User: How does a helical minibinder grip a surface that mixes exposed greasy side chains with charges and polar loop atoms? The target is archaeal 50S ribosomal protein L30e.

Target: MAKTKRGSTELADVNRELQKVVNGGELLIGAKETVKALKRKEAKLVIYASNCPEELRDNFKDADRGEAEEVIYYKYPANSLELGLACGKPYSIASLCITDAGESELLRLRTYNVSHEVQIEGINVNR

Starting binder: SSEELREAARRLFEIFQRAERFAEELLAGDDDDDEELEEEIEYLINSFEDYKQDLQEMIDELEEEEGDEEARILIYELRENMRKAEILRSELRR

Structure prediction before any mutation:
């Protein structure tokens, strides 16, 4: 079983999978589009930059209602400038959501359980 | 370290150059009525603000360390880029 250092390769893995969504899935950029997708229950993953304002994250929580579908929330381990670059945009992105991952494994890339090293690809799911 | 800050600055300059080119194309164009474009303008305005914040953090870090000539040159470049970003942000808001 190969060991990977936590945090040092996380950004590269996320960017790789995000690029697959850009090329073959459906990705909505911006907080307004994210809220719309959450209200329509189309969002599967919300990614927000490390400098995303708390107010925007509160709006996502309010829009999600959280009852029928579980939406994955992921804090991007870099700021909005880096997230924009990862999406191929010439501007910063504070948040985005994914409605169709296509060929990407992004919906399975989460912080793994840290209780033991034997669970490297674990996925934490909110109740 | 000075090496890490120079690498970070170079990366920010590359990001800035992309945003600057896009902003200049928008300012040169005649597409004021496109709602999608207005959202992109807002994103650009926010980008230049984020860019200025990152540059200021680098300047603050350089000033906390005893600077040498290379650090002073880098601070000057960072400040010039902050001025460019503010000019573009101001022009986009009109």
């Amino acid at each position: 079983m190969a060991k990977t250092k936590r945090g040092s390769t996380e950004l590269a893995d996320v960017n790789r999978e995000l690029q697959k969504v850009v090329n073959g899935g459906e990705l909505l950029i911006g907080a307004k589009e994210t809220v719309k997708a959450l209200k329509r229950k189309e969002a599967k993953l919300v990614i927000y930059a490390s400098n995303c304002p708390e107010e925007l994250r509160d709006n996502f929580k309010d829009a999600d209602r959280g009852e029928a579908e579980e939406v994955i929330y992921y804090k991007y381990p870099a700021n909005s400038l880096e997230l924009g670059l990862a999406c191929g945009k010439p501007y910063s992105i504070a948040s985005l959501c994914i409605t169709d991952a296509g060929e990407s494994e992004l919906l399975r890339l989460r912080t793994y359980n840290v209780s033991h090293e034997v669970q490297i690809e674990g996925i934490n799911v909110n109740r | 370290s000075s090496e890490e800050l120079r690498e970070a600055a170079r990366r920010l300059f590359e990001i800035f150059q992309r945003a600057e080119r896009f902003a200049e194309e928008l300012l040169a164009g005649d597409d004021d009525d496109d709602e999608e474009l207005e959202e992109e303008i807002e994103y650009l305005i926010n980008s230049f603000e984020d860019y200025k914040q990152d540059l200021q953090e680098m300047i603050d870090e350089l000033e906390e360390e005893e600077g040498d000539e290379e650090a002073r040159i880098l601070i000057y470049e960072l400040r010039e880029n902050m001025r460019k970003a503010e000019i573009l942000r101001s022009e986009l808001r009109r």

Advisor: It has to cover the greasy patches while giving polar groups partners. At the start, the binder's first helix lies against the target's helical Leu81, Glu82 and Leu85 and reaches its loop at Pro90 and Tyr91. The second helix also covers that tyrosine and hydrogen-bonds to the target's Asn79, Ser80 and Ser92. All structures and binding changes here are computed from modelled interfaces, not measured.

User: Each mutant is compared with the incumbent, the best binder so far. What does p.Phe22Met + p.Asn46Gln + p.Tyr51His do?

Advisor: Computed binding goes down sharply, and no reliable complex emerges. Binder Phe22 rests on the target's Pro90 and Tyr91, while the other two positions only graze the surface. Losing that ring may matter, but the swaps cannot be separated.

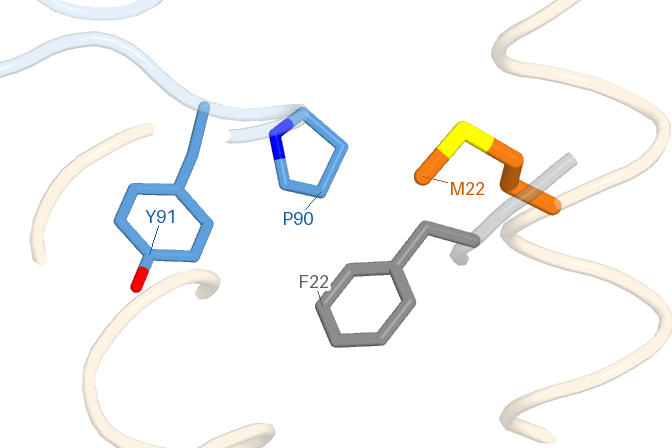
p.Phe22Met near target Pro90 and Tyr91, overlaid on the incumbent's pose, with the old side chain gray, the new orange and target residues blue. Dashes in these pictures mark polar contacts in a single prediction; the text counts only contacts that most of the models share.

User: And p.Arg11Trp + p.Glu42Ser + p.Leu44Ile?

Advisor: This mutant is predicted to bind far more weakly, with its placement uncertain. Tryptophan cannot reproduce Arg11's salt bridge to the target's Glu82, and isoleucine reshapes a side chain lying on the target's Tyr91. Either could contribute.

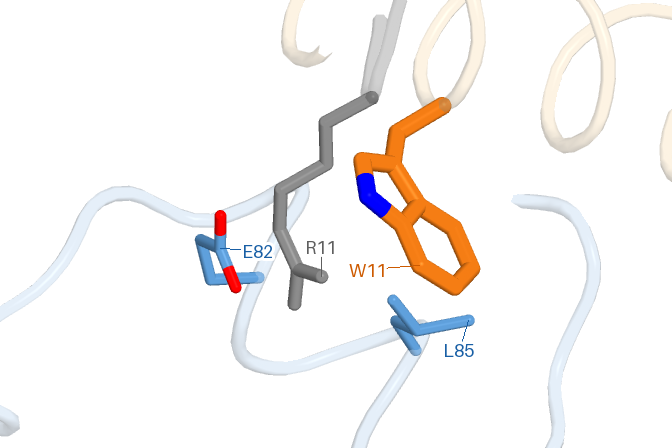
p.Arg11Trp beside target Glu82 and Leu85.

User: What about p.Arg11Lys + p.Ser47Gln?

Advisor: The pair is predicted to be strongly deleterious, leaving no dependable pose. Lysine keeps the positive charge, so suspicion falls on binder position 47. Serine there hydrogen-bonds to the target's Ser92, including its backbone, and glutamine may be too long.

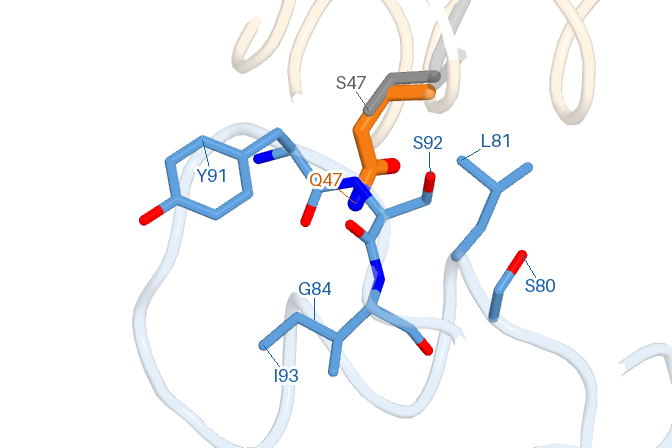
p.Ser47Gln overlaid on the incumbent's pose, near target Leu81, Tyr91 and Ser92.

User: How does p.Arg11Glu + p.Ile15Leu + p.Ala19Lys fare?

Advisor: It is predicted to diminish binding greatly, and its docking is unresolved. Glutamate would face the target's like-charged Glu82, leucine alters the fit against its Leu81 and Leu85, and lysine adds bulk near its Pro90.

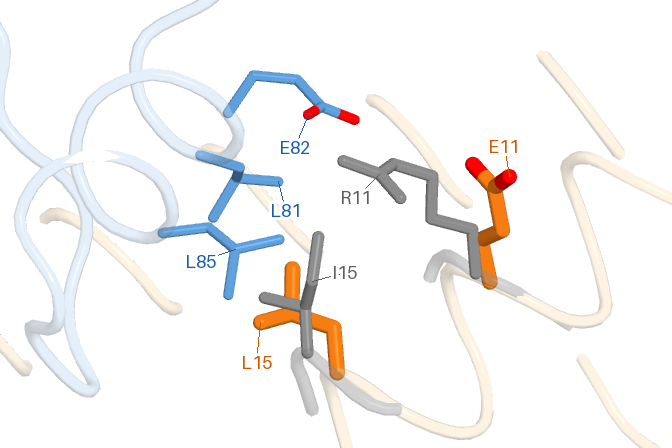
p.Ile15Leu and p.Arg11Glu overlaid on the incumbent's pose, by target Leu81, Glu82 and Leu85.

User: And p.Arg18Lys + p.Ser47Asp?

Advisor: Computed binding falls steeply, again without a trustworthy complex. Binder Arg18 leans on the target's Leu85, which lysine might also manage. Aspartate, however, replaces a hydroxyl with a charge that is probably costly to bury against the target's loop.

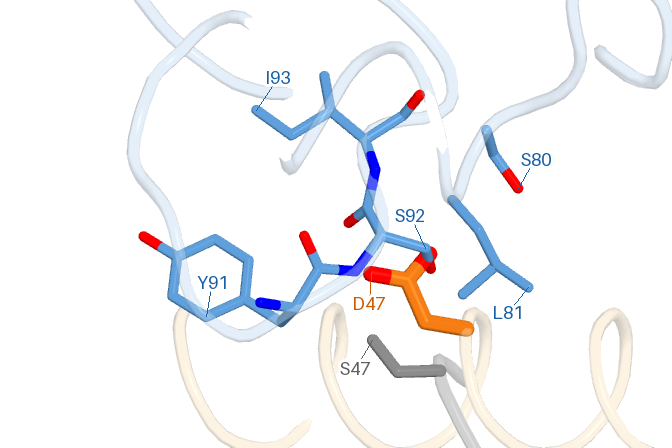
p.Ser47Asp overlaid on the incumbent's pose, near target Ser80, Tyr91 and Ser92.

User: What happens with p.Arg11Tyr + p.Leu12Ile + p.Glu42Gln + p.Leu44Lys?

Advisor: Much weaker binding is predicted, with no settled arrangement. The salt bridge to the target's Glu82 becomes impossible, and a charge replaces the leucine against its Tyr91. The cause stays open.

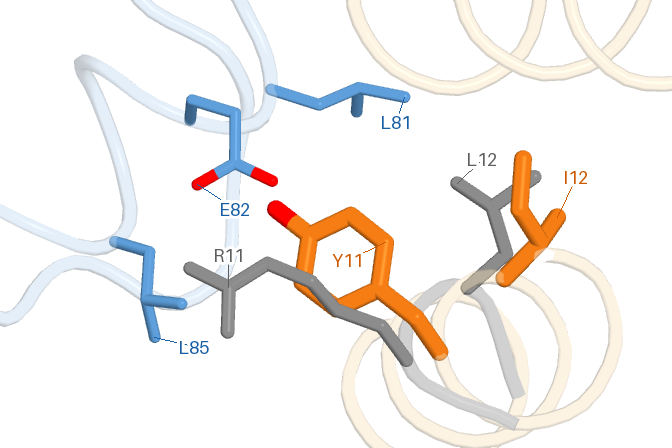
p.Arg11Tyr and p.Leu12Ile overlaid on the incumbent's pose, by target Leu81, Glu82 and Leu85.

User: What about p.Glu40Asn + p.Tyr43Arg + p.Ser47Thr?

Advisor: This is predicted to boost binding greatly, and it becomes the incumbent. Threonine keeps serine's hydrogen bonds to the target's Ser92 and now packs against it as well as Tyr91, plausibly through its extra methyl. Binder Arg43 gives up the target's Ile29 but lies along Tyr91 and hydrogen-bonds to it, while binder Asn40 only brushes that ring. Binder Glu39 also loses an unfavorable approach to the target's Glu33. No single swap can claim the gain.

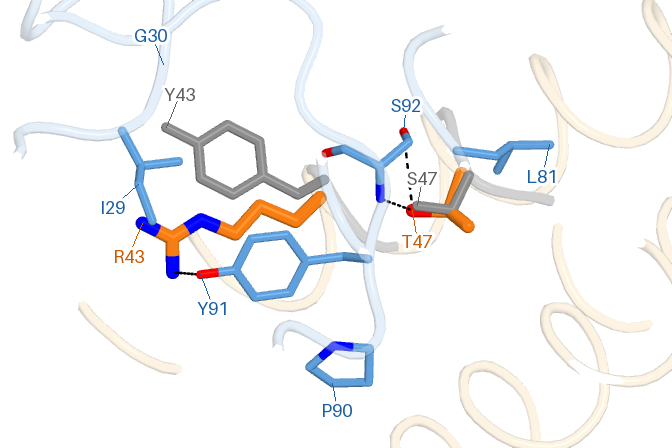
p.Ser47Thr and p.Tyr43Arg near target Ile29, Tyr91 and Ser92.

User: And p.Arg11Leu + p.Asp54Glu?

Advisor: The mutant is predicted to bind more tightly, so both swaps carry forward. Leucine still lies against the target's Glu82, suggesting the salt bridge is dispensable. Binder Glu54 trades a hydrogen bond to the target's Asn79 for packing on Asn79 and Leu81. Broader surface coverage may outweigh the lost polar contacts.

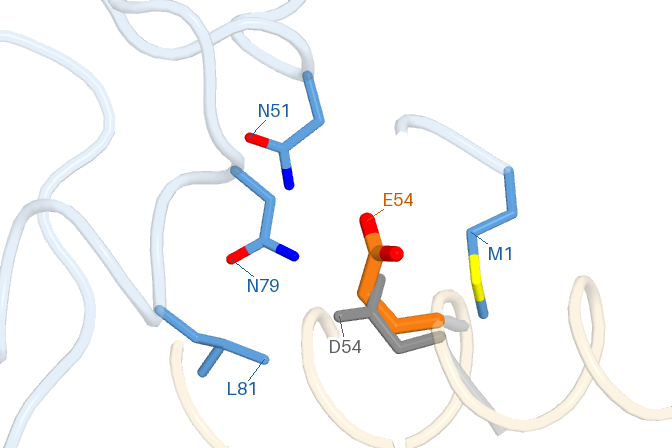
p.Asp54Glu near target Asn51, Asn79 and Leu81.

User: How about p.Ala19Gly + p.Thr47Tyr + p.Tyr51Phe + p.Glu57Trp?

Advisor: Computed binding drops heavily, and no convincing pose remains. Tyrosine probably cannot fit where threonine nestles against the target's Tyr91 and Ser92. Glycine may also loosen the binder's first helix.

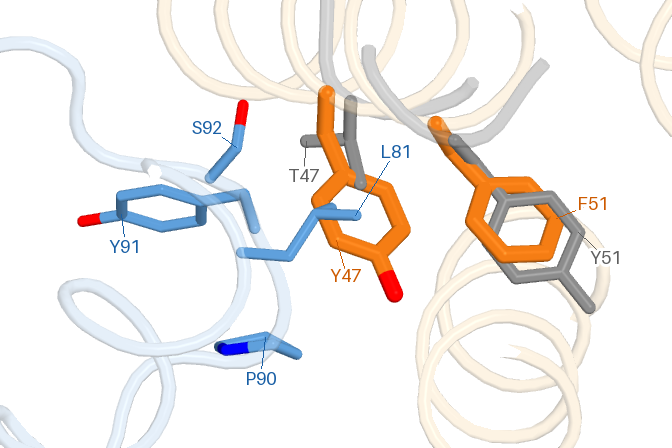
p.Thr47Tyr and p.Tyr51Phe overlaid on the incumbent's pose, by target Leu81, Tyr91 and Ser92.

User: And p.Asp33Glu + p.Ile73Arg?

Advisor: The pair is predicted to be neutral, so the incumbent stays. These positions, in a binder loop and the third helix, make no lasting target contact before or after.

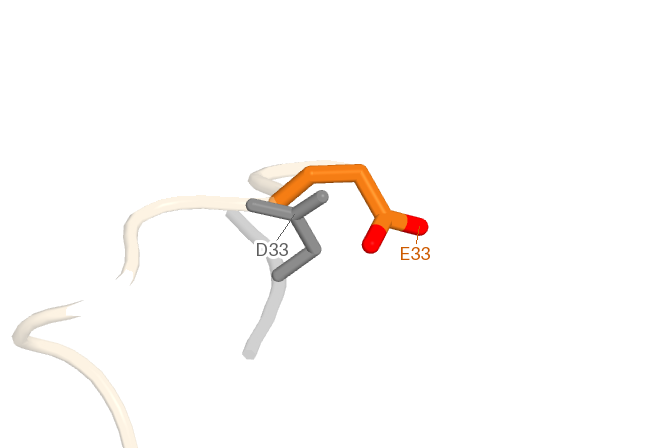
p.Asp33Glu, with no target residue near enough to draw.

User: What does p.Leu12Phe + p.Ile15Gly do?

Advisor: It is predicted to bind far more weakly. Glycine removes the side chain spanning the target's Leu81 and Leu85, and phenylalanine finds no stable contact. Binder Leu11, Arg18 and Glu54 lose packing too, although binder Phe22 gains the target's Tyr91. The first helix seems to lose an anchor.

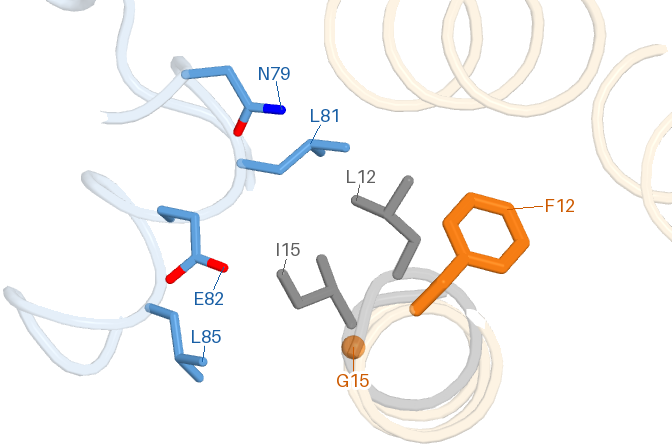
p.Ile15Gly and p.Leu12Phe near target Leu81, Glu82 and Leu85.

User: And p.Leu5Arg + p.Glu7Gln + p.Leu11Ala + p.Thr47Glu?

Advisor: The set is predicted to be severely deleterious, with no credible docking. Binder positions 5 and 7 lie off the interface. Alanine shortens the side chain touching the target's Glu82, and glutamate brings length and charge against its Ser92, a likely mismatch.

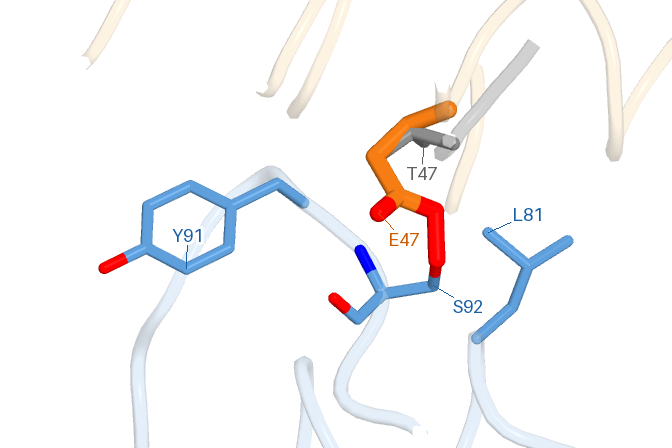
p.Thr47Glu near target Leu81, Tyr91 and Ser92.

User: What about p.Leu12Ile + p.Asn40Val?

Advisor: Computed binding goes down. Isoleucine sits more fully on the target's Leu81, and binder Arg43 gains packing and a backbone hydrogen bond at the target's Ile29. Valine loses only a glancing touch on the target's Tyr91, so the contacts do not explain the decline.

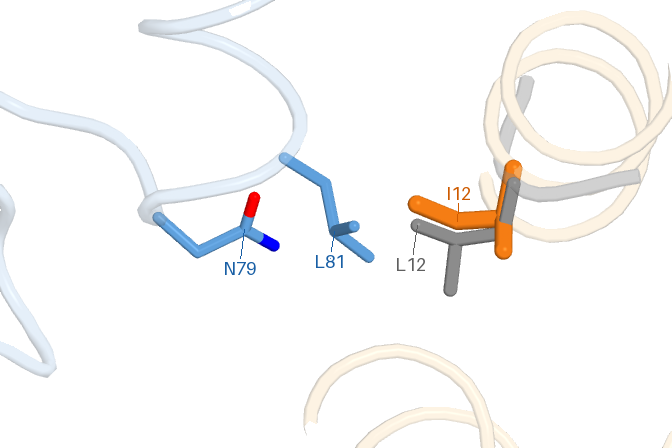
p.Leu12Ile beside target Asn79 and Leu81.

User: How does p.Ala8Asp + p.Ala19Ser + p.Asp68Asn + p.Ser90Arg fare?

Advisor: It is predicted to be beneficial and becomes the incumbent. Binder Asp8 forms a salt bridge with the target's Arg6, where alanine made no regular contact. Binder Ser19 turns a faint touch into a hydrogen bond with the backbone of the target's Pro90. These polar pairings plausibly outweigh binder Glu54 leaving the target's Leu81. The other two swaps stay clear of the target.

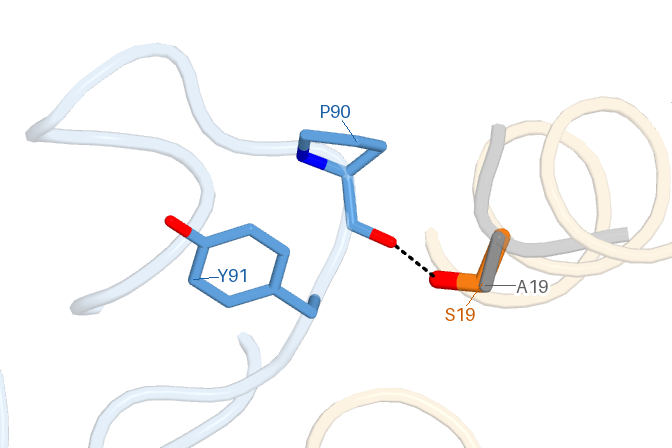
p.Ala19Ser beside target Pro90 and Tyr91.

User: And p.Asp8Glu + p.Leu12His + p.Arg43Met + p.Glu54Tyr?

Advisor: Computed binding barely moves, and the incumbent stands. Histidine keeps contact with the target's Leu81 and adds hydrogen bonds to its Asn79 and Glu82, while methionine still covers its Tyr91. However, binder Glu8 loses the target's Arg6 and approaches the like-charged Glu82, from which binder Leu11 withdraws. Binder Tyr54 drops a hydrogen bond to the target's Asn51 and hardly reaches Asn79. Gains and losses may cancel.

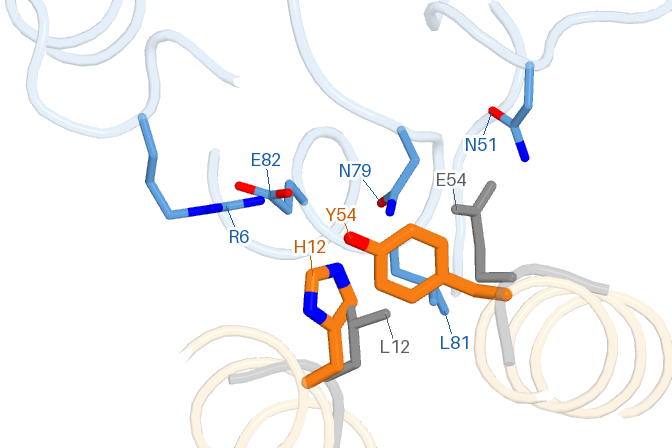
p.Leu12His and p.Glu54Tyr near target Asn51, Asn79, Leu81 and Glu82.

User: What about p.Glu25Arg + p.Leu44Ile + p.Tyr51Phe?

Advisor: These swaps are predicted to diminish binding. Binder position 25 stays out of contact, isoleucine presses more closely on the target's Tyr91, and phenylalanine keeps the target's Leu81, which binder Glu54 regains. Nothing in these contacts accounts for the loss.

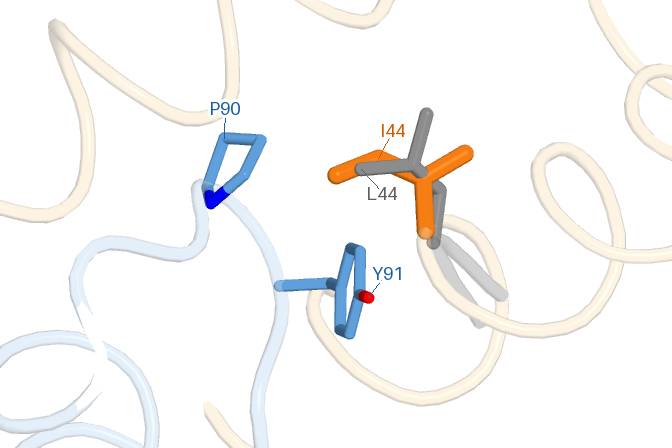
p.Leu44Ile beside target Pro90 and Tyr91.

User: Which design is best overall?

Advisor: The one carrying p.Ala8Asp + p.Arg11Leu + p.Ala19Ser + p.Glu40Asn + p.Tyr43Arg + p.Ser47Thr + p.Asp54Glu + p.Asp68Asn + p.Ser90Arg. It is predicted to bind far more tightly than the start, with a confidently modelled interface.

Final binder: SSEELREDARLLFEIFQRSERFAEELLAGDDDDDEELEENIERLINTFEDYKQELQEMIDELEEEEGNEEARILIYELRENMRKAEILRRELRR

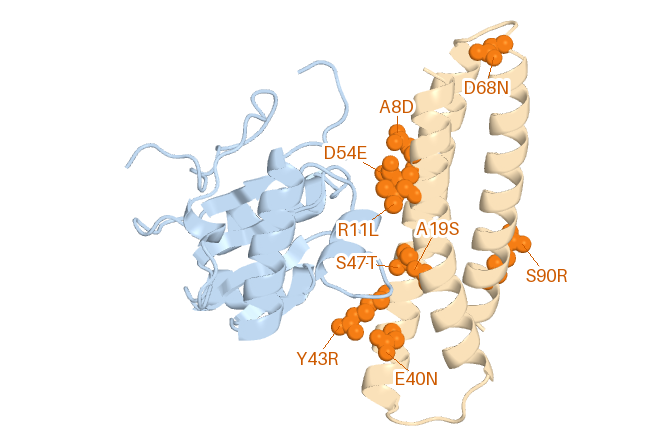
The final complex, with target pale blue, binder pale orange and side chains changed from the start as orange spheres.

User: So what does this target want?

Advisor: The predictions favor a small hydroxyl side chain at binder position 47, with threonine in the best design, against the target's Tyr91 and Ser92. Binder Asp50 adds hydrogen bonds to the target's Ser80 and Ser92.

They also favor nonpolar cover. Binder Leu11, Leu12, Ile15, Arg18 and Tyr51 enclose the target's Leu81, Glu82 and Leu85, binder Phe22 rests on its Pro90, and a long side chain at binder position 43 covers its Tyr91. Around this core, binder Asp8 pairs with the target's Arg6, Ser19 with its Pro90 backbone, and Glu54 with its Asn51 and Asn79.

They disfavor bulky or charged residues at binder position 47, glycine at 15 and, more tentatively, acids close to the target's Glu82. Since every mutant combines swaps, each preference is an inference, and extra contacts alone do not guarantee tighter predicted binding.